# Substitutions in a minibinder against a TetR-family transcriptional regulator

The surface covered by the starting binder centered on one face of a target helix, where a small hydrophobic patch of leucine, isoleucine and alanine lay between two glutamates. The target was a TetR-family transcriptional regulator from Betaproteobacteria, and the binder was an 80-residue miniprotein. All structures and outcomes described here came from computation, and none was measured in an experiment.

Target sequence: MCPESVERSRAEVRRAQILAAAVDCFRQHGFHGASIAQISKAAGMSPGHIYHYFENKEAIISAIVAGDLERFLILTAEIRSACNVREAMLARVGEGIDECLDQQTAGLKLEIVAEASRNPHVAEIVRSADKVCRESLMLTIRDTRRAAGHEDDDATLAAMVEVFISMFEGLQIRTIRNPGIDRSIVIPLFQNALRALLDQSP

Starting binder sequence: MLIEYDKKYKRFKIRVDLEAEGKDLEEFKKLMNEFAEKFGYTFFVVPPTLFAMKQKEKSEKTPEEIGEELRELIREFLSR

Structure prediction before any mutation:
Amino acid sequence: MCPESVERSRAEVRRAQILAAAVDCFRQHGFHGASIAQISKAAGMSPGHIYHYFENKEAIISAIVAGDLERFLILTAEIRSACNVREAMLARVGEGIDECLDQQTAGLKLEIVAEASRNPHVAEIVRSADKVCRESLMLTIRDTRRAAGHEDDDATLAAMVEVFISMFEGLQIRTIRNPGIDRSIVIPLFQNALRALLDQSP
Amino acid sequence: MLIEYDKKYKRFKIRVDLEAEGKDLEEFKKLMNEFAEKFGYTFFVVPPTLFAMKQKEKSEKTPEEIGEELRELIREFLSR
Repeated sequence: MCPESVERSRAEVRRAQILAAAVDCFRQHGFHGASIAQISKAAGMSPGHIYHYFENKEAIISAIVAGDLERFLILTAEIRSACNVREAMLARVGEGIDECLDQQTAGLKLEIVAEASRNPHVAEIVRSADKVCRESLMLTIRDTRRAAGHEDDDATLAAMVEVFISMFEGLQIRTIRNPGIDRSIVIPLFQNALRALLDQSP
Repeated sequence: MLIEYDKKYKRFKIRVDLEAEGKDLEEFKKLMNEFAEKFGYTFFVVPPTLFAMKQKEKSEKTPEEIGEELRELIREFLSR
């Protein structure tokens, strides 16, 4: 039996409302400063109603991280499905750069990572998602490299993945420290650096 | 089965567990690629159980019309 249409169920709508309220609370107050009580008030629901969908704040973080991961997996799969993987990769980098330069998104991601440094439950959430992210990116970089005639071992590809991620994570921090960053100049230079990484000889 | 349309990316997201439905992945992929080509979309797999179709060319039909046809096609496939 086919379970679903394109329409969301009432439960999915409520869950999305809670997540949106929680994201706003985390952005405004940080992870520790945001309580279930504040989230329930922002969502227009009772705390008991929130607990129906999420056991605790860590479960809410898990849902946020899972949503980000899903978007990344779709993006990398799209790149791998393209006729010209290299061109698709470089074109989609611009979207990644734009997301990194969004201060609200950057702030929330940094808040979650900071919590992971001292909260083992959050650490497991972010590390589990990062492993899947790194695997998908590694497959995508491998395809890009093979299209250019390079055959790389896993260790080399893993190192390229780390550099690639480091560049984007570094850019996120720049938006907080230097909000006046000139996107029109930085984006092309950032793209050139990524192109050089993807084209380098083993 | 869940089918969602993302207007920003001009993309359908399809969630269906073919293994749980007892259906062949390669047969499903062939069907989805034929559908995608018909409407100017590109179909791709997002492991483990997610699929997507992104618009690459203008279509005579709206995303709502295409989404309805996609839903019915997948329902028919799953009912076989």

Binder F44 and V46, on strand 3, together covered the patch formed by target L73, I74 and A77, while binder R11, K13 and L50 also leaned on I74. On one side, binder K13 and R15 formed salt bridges with target E70. On the other, binder K54 paired with target E78.

## Variant 1: L2F

Binder L2, on strand 1, had no stable contact with the target and was enlarged to phenylalanine. Predicted binding was essentially unchanged, and the starting design was kept. The ring rested against target E12 and the binder shifted its position, but this peripheral contact apparently brought no net gain.

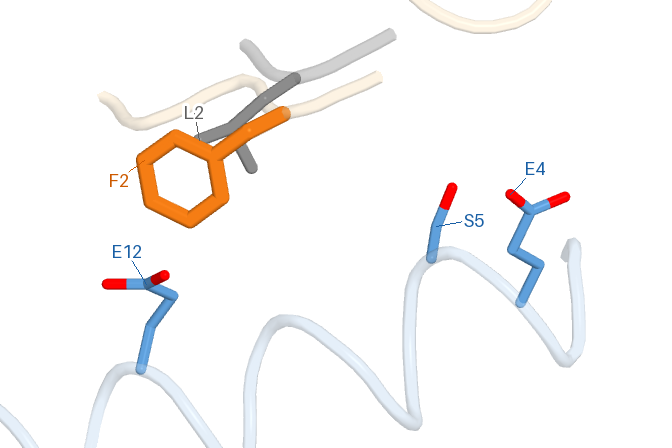
L2F is shown with target E4, S5 and E12, with the old side chain in gray, the new one in orange and target residues in blue. Here and below, any dashes link polar atoms that lie close in one sampled model; the discussion ignores those that don't recur across predictions.

## Variant 2: F44Y/R71I

Binder F44 lay against target I74, A77, E78 and S81, whereas binder R71, on helix 2, only grazed target S5. Changing them to tyrosine and isoleucine was predicted to impair binding, and both substitutions were dropped. The variant could not be placed reliably on the target. A hydroxyl may have been hard to accommodate at the closely packed position 44, although neither change was tested alone.

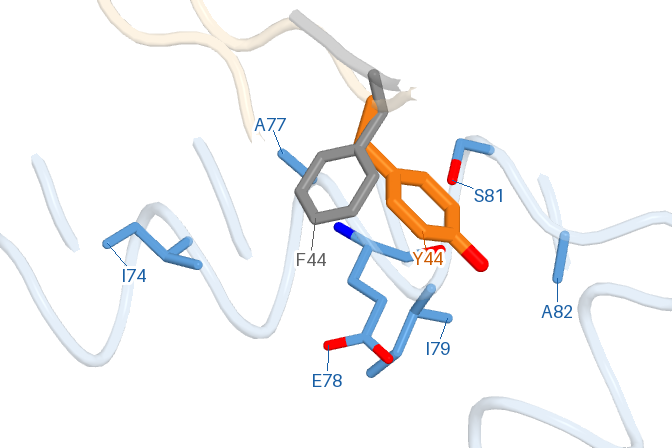
F44Y is overlaid on the earlier design's pose, beside target I74, A77, E78, I79, S81 and A82.

## Variant 3: L50E/L78Q

Glutamate replaced binder L50, which touched target E70 and I74 from strand 4, and glutamine replaced binder L78, a helix 2 residue with no lasting target contact. The calculation strongly disfavored the pair, which was discarded. No dependable binding mode emerged. A carboxylate at position 50 would plausibly repel target E70 and cover I74 poorly, and losing a leucine from helix 2 might also have disturbed the binder's fold.

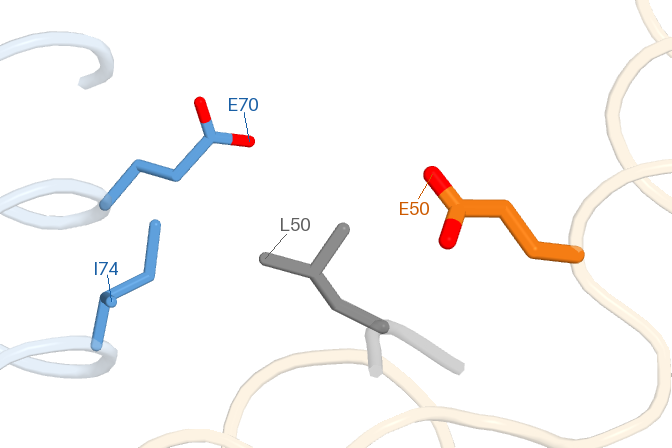
L50E is superimposed on the earlier design's pose, with target E70 and I74.

## Variant 4: R15K

Binder R15, on strand 2, formed a salt bridge with target E70 and was exchanged for lysine. This made little difference to predicted binding, so arginine stayed. Lysine preserved the bridge, suggesting that either cation could serve. The binder also shifted: its A52 reached target I74, while its F44 lost target I74 and A77 and its V46 lost target A77.

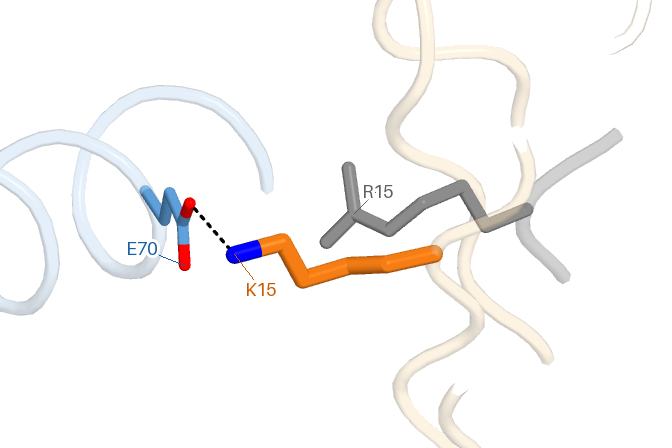
R15K is shown next to target E70.

## Variant 5: L50E/K54E

Two strand 4 residues became glutamates. Binder L50 had contacted target E70 and I74, and binder K54 had bridged to target E78 while sitting near the like charge of target R92. The result was a far poorer predicted binder and was set aside. Its position on the target was uncertain. Placing acids opposite both target glutamates probably cost more than any relief near R92 could repay.

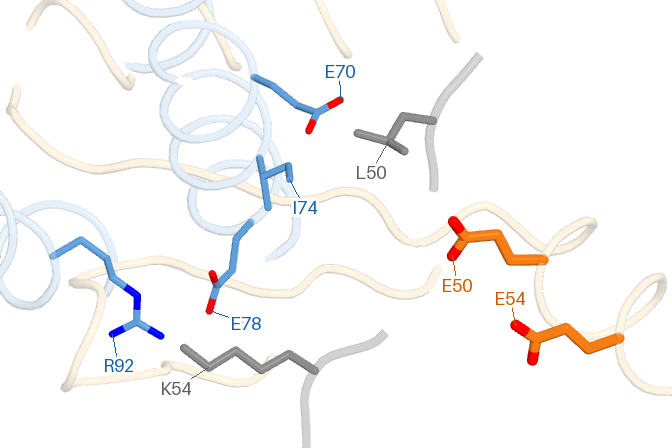
L50E/K54E is laid over the earlier design's pose, with target E70, I74, E78 and R92.

## Variant 6: P47R

Binder P47, on strand 3, made no consistent target contact before it was changed to arginine. The substitution was predicted to improve binding, and this became the best design so far. R47 only brushed target L73 and V132, and binder L50 lost its contact with target I74, so the contacts explained little. A longer side chain or release from proline's backbone constraint may have helped.

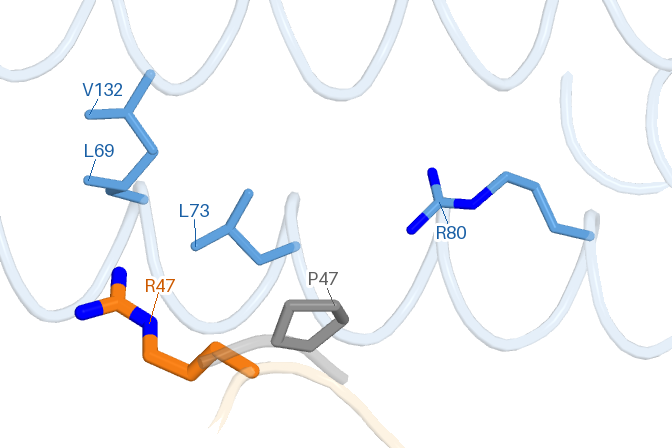
P47R is shown among target L69, L73, R80 and V132.

## Variant 7: V45P/R71L

Proline replaced binder V45, which lightly touched target A77, and leucine replaced binder R71, which had no stable target contact in this design. Predicted binding was improved, and both substitutions were carried forward.

P45 still only grazed target A77, but L71 settled against target E7. Binder I3 and Y5 gained backbone hydrogen bonds to target V6 and E4, respectively, pairing strand 1 with the target's N-terminal strand. Binder E4 met target R8 and left the like charge of target E12, which binder L2 also stopped touching. The strand pairing was a likely source of the gain, but it could not be assigned to either substitution.

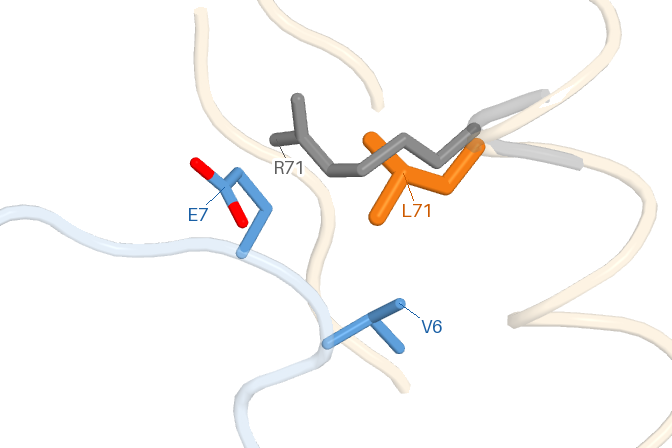
R71L is shown with target V6 and E7.

## Variant 8: K56R/E57K

Binder K56 and E57, loop neighbors with no persistent target contacts, became arginine and lysine. The calculation was indifferent to the pair, and it was not retained. Neither new side chain engaged the target, which probably explained why the added positive charge achieved so little.

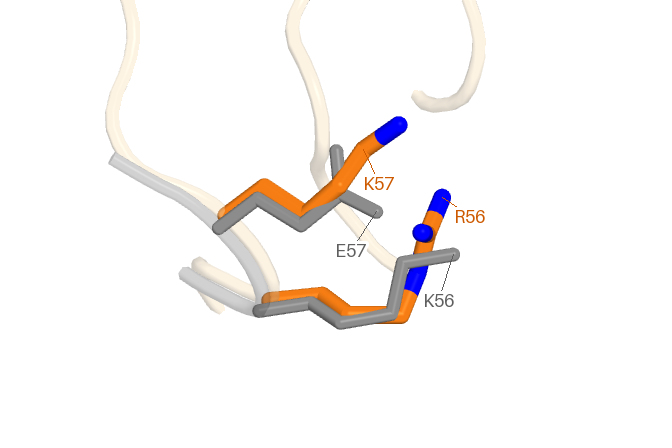
K56R/E57K is shown with no target residue near enough to be drawn.

## Variant 9: Y9H/R47E

Binder Y9, in a loop, hydrogen-bonded to target E99, and binder R47 by now rested on target L73. With histidine and glutamate in their places, predicted binding stayed about level, and the best design so far stood. H9 lost the hydrogen bond and binder E4 lost its packing against target R8, but E47 still contacted target L73. The tolerated charge reversal suggested that the aliphatic part of residue 47 mattered more than its charge.

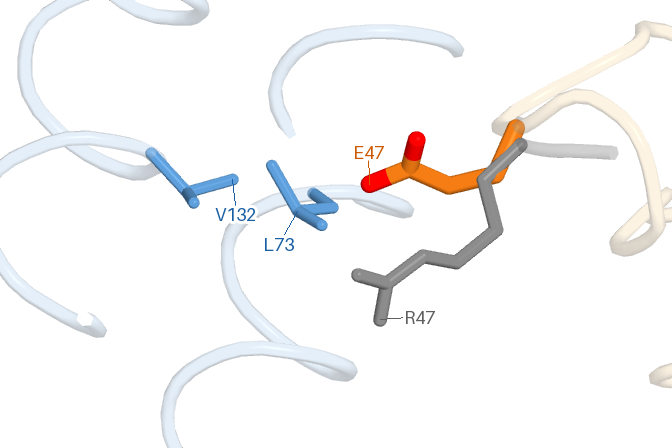
R47E is shown beside target L73 and V132.

## Variant 10: R15K/L71V

Lysine again replaced binder R15, the partner of target E70, while binder L71, which lay against target E7, was shortened to valine. The variant was a comparable predicted binder and was not adopted. K15 kept the salt bridge, V71 no longer held a target contact, and binder L2 regained target E12. Packing from position 71 therefore seemed dispensable in this setting.

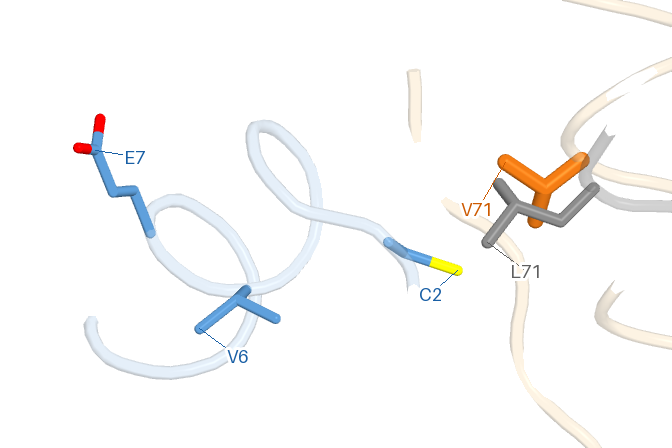
L71V is shown with target C2, V6 and E7.

## Variant 11: P48E

Binder P48, in the loop between strands 3 and 4, had no regular contact with the target. Substituting glutamate sharply reduced predicted binding, so proline was kept. The complex could not be modelled with confidence, and no lost side-chain contact accounted for the result. Proline may have shaped the turn that positioned binder V46 and L50, or the new charge may have suited the acidic target helix poorly.

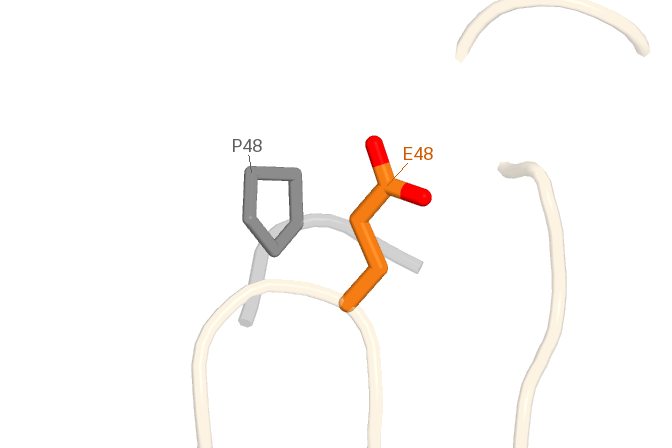
P48E is overlaid on the earlier design's pose, with no target residue close enough to be drawn.

## Variant 12: V46A/K54R

Binder V46, which spanned target L73, I74 and A77, was trimmed to alanine, and binder K54, paired with target E78, became arginine. The combination was disfavored by the calculation and dropped. A46 reached only target I74, and binder F44 lost target S81. R54 bridged to both target E78 and E95 but pressed against the positive target R92, and binder Y9 also gained contact with E95. Thinner coverage of the hydrophobic patch probably outweighed the extra salt bridge, though the two effects were not separated.

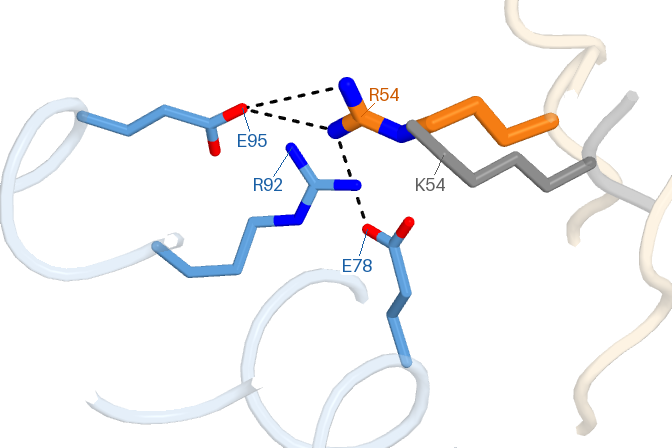
K54R is shown with target E78, R92 and E95.

## Variant 13: E37K/K56R

Binder E37, on helix 1, became lysine, and binder K56 became arginine; neither had a stable target contact beforehand. This was a better predicted binder and took over as the best design so far.

K37 remained out of contact, but R56 hydrogen-bonded to target S81 and the backbone of target E78, and lay against target A82. Binder K8 gained a salt bridge to target E99, while binder E4 lost its packing on target R8. The arginine's bonds near the end of the target helix offered a plausible explanation. However, K56R had made no such contacts alongside E57K, so any benefit seemed to depend on context, and E37K may have contributed.

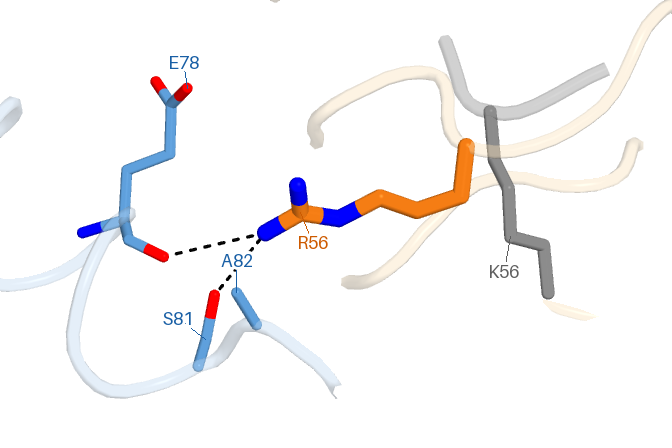
K56R is shown beside target E78, S81 and A82.

## Variant 14: I3V/L50P

Binder I3 met target V6 and E7 through both backbone hydrogen bonds and packing, and binder L50 touched target E70 and I74. Valine and proline at these positions were predicted to impair binding severely and were not kept. No trustworthy placement was obtained. Proline seemed the likelier cause, since it lacks an amide hydrogen and can distort a strand, but a cost from the smaller valine could not be excluded.

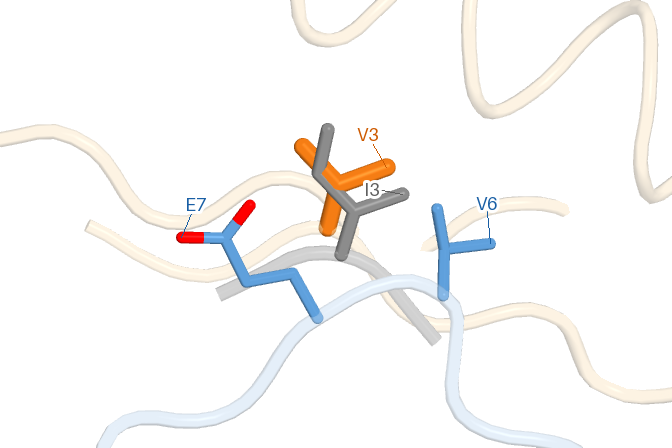
I3V is superimposed on the earlier design's pose, with target V6 and E7.

## Variant 15: E4D/Y5R

Aspartate replaced binder E4, which touched target P3 and bridged to target R8. Arginine replaced binder Y5, whose backbone bonded to target E4. Predicted binding was greatly reduced, and the pair was rejected. The salt bridge and backbone bond both survived, but the contact with target P3 disappeared, and binder K8 and Y9 both lost target E99. The original side chains may have helped to position strand 1 and the following loop.

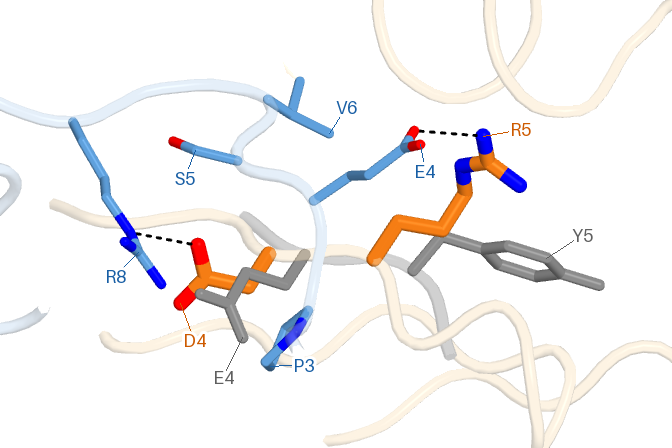
E4D/Y5R is shown with target P3, E4, S5, V6 and R8.

## Variant 16: R15K/T49G

Binder R15, bridged to target E70, became lysine, and binder T49, a loop residue without a sustained target contact, became glycine. The calculation favored this variant, and both substitutions were carried forward. K15 maintained the bridge, G49 made no stable contact, and binder L2 gained packing against target R8. Because R15K had been neutral in earlier backgrounds, glycine may have helped by easing the turn before strand 4, but it was never tested alone.

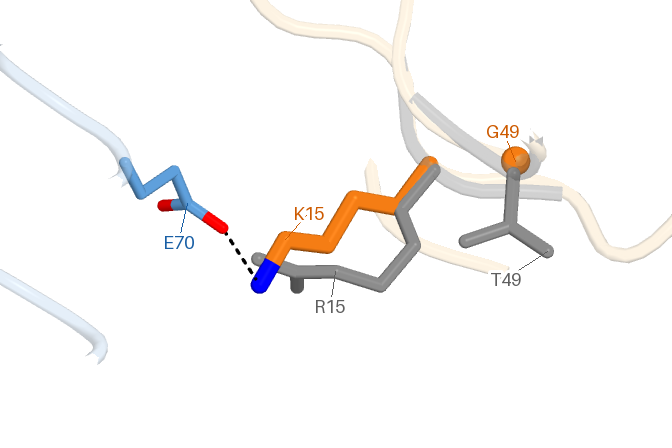
R15K/T49G is shown with target E70.

## Variant 17: K15N/L50D

Asparagine replaced binder K15, the salt-bridge partner of target E70, and aspartate replaced binder L50, which covered target E70 and I74. A much poorer predicted binder resulted, and neither change was kept. Its binding mode could not be assigned reliably. Removing a cation and adding an anion beside target E70 probably introduced repulsion while leaving I74 less covered.

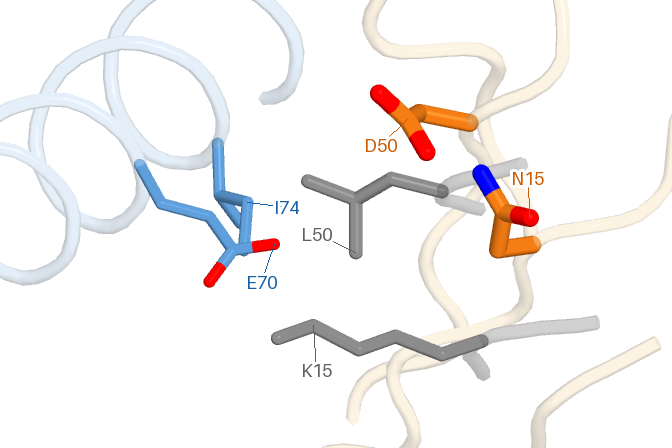
K15N/L50D is laid over the earlier design's pose, with target E70 and I74.

## The resulting design: R15K/E37K/V45P/P47R/T49G/K56R/R71L

Variant 16 was the best design overall. It was a far better predicted binder than the starting design, and its interface was modelled with confidence.

Final binder sequence: MLIEYDKKYKRFKIKVDLEAEGKDLEEFKKLMNEFAKKFGYTFFPVRPGLFAMKQREKSEKTPEEIGEELLELIREFLSR

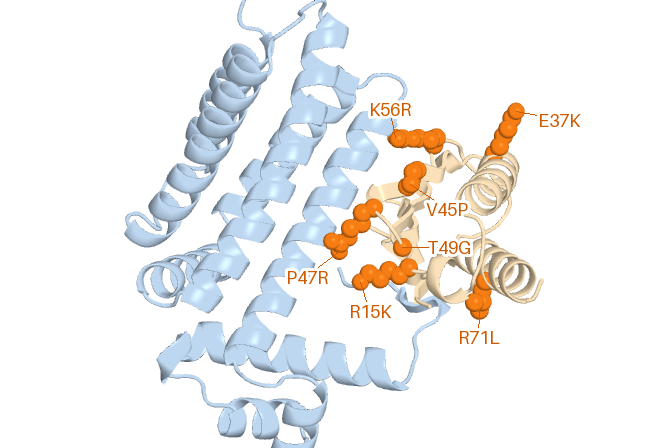
The whole final complex is shown with the target in pale blue, the binder in pale orange and the side chains that differ from the start as orange spheres.

## What the predictions favored for this target

The predictions favored hydrophobic coverage of target L73, I74 and A77, supplied by binder F44, V46 and L50 and bordered by positive side chains. In the final model, binder K13, K15 and R47 paired with target E70, and binder R11 and K54 paired with target E78. Lysine or arginine served at position 15, position 47 tolerated a long side chain of either charge, and binder R56 extended the interface to target S81 and A82.

They also favored a second anchor on the target's N-terminal strand. Binder I3 and Y5 provided backbone pairing there, supported by salt bridges from binder E4 to target R8 and from binder R75 to target E7. Within the binder, the preferred turn carried P48 followed by G49.

The clearest things to avoid were an acid at binder position 48 and an acid or proline at position 50, although every L50 substitution came with a second change. E4D/Y5R was also strongly disfavored, and the pairs containing F44Y or V46A were disfavored less severely. An added contact at the edge did not reliably improve predicted binding, so the calculations supported preserving the hydrophobic center, its positive border and the strand pairing first.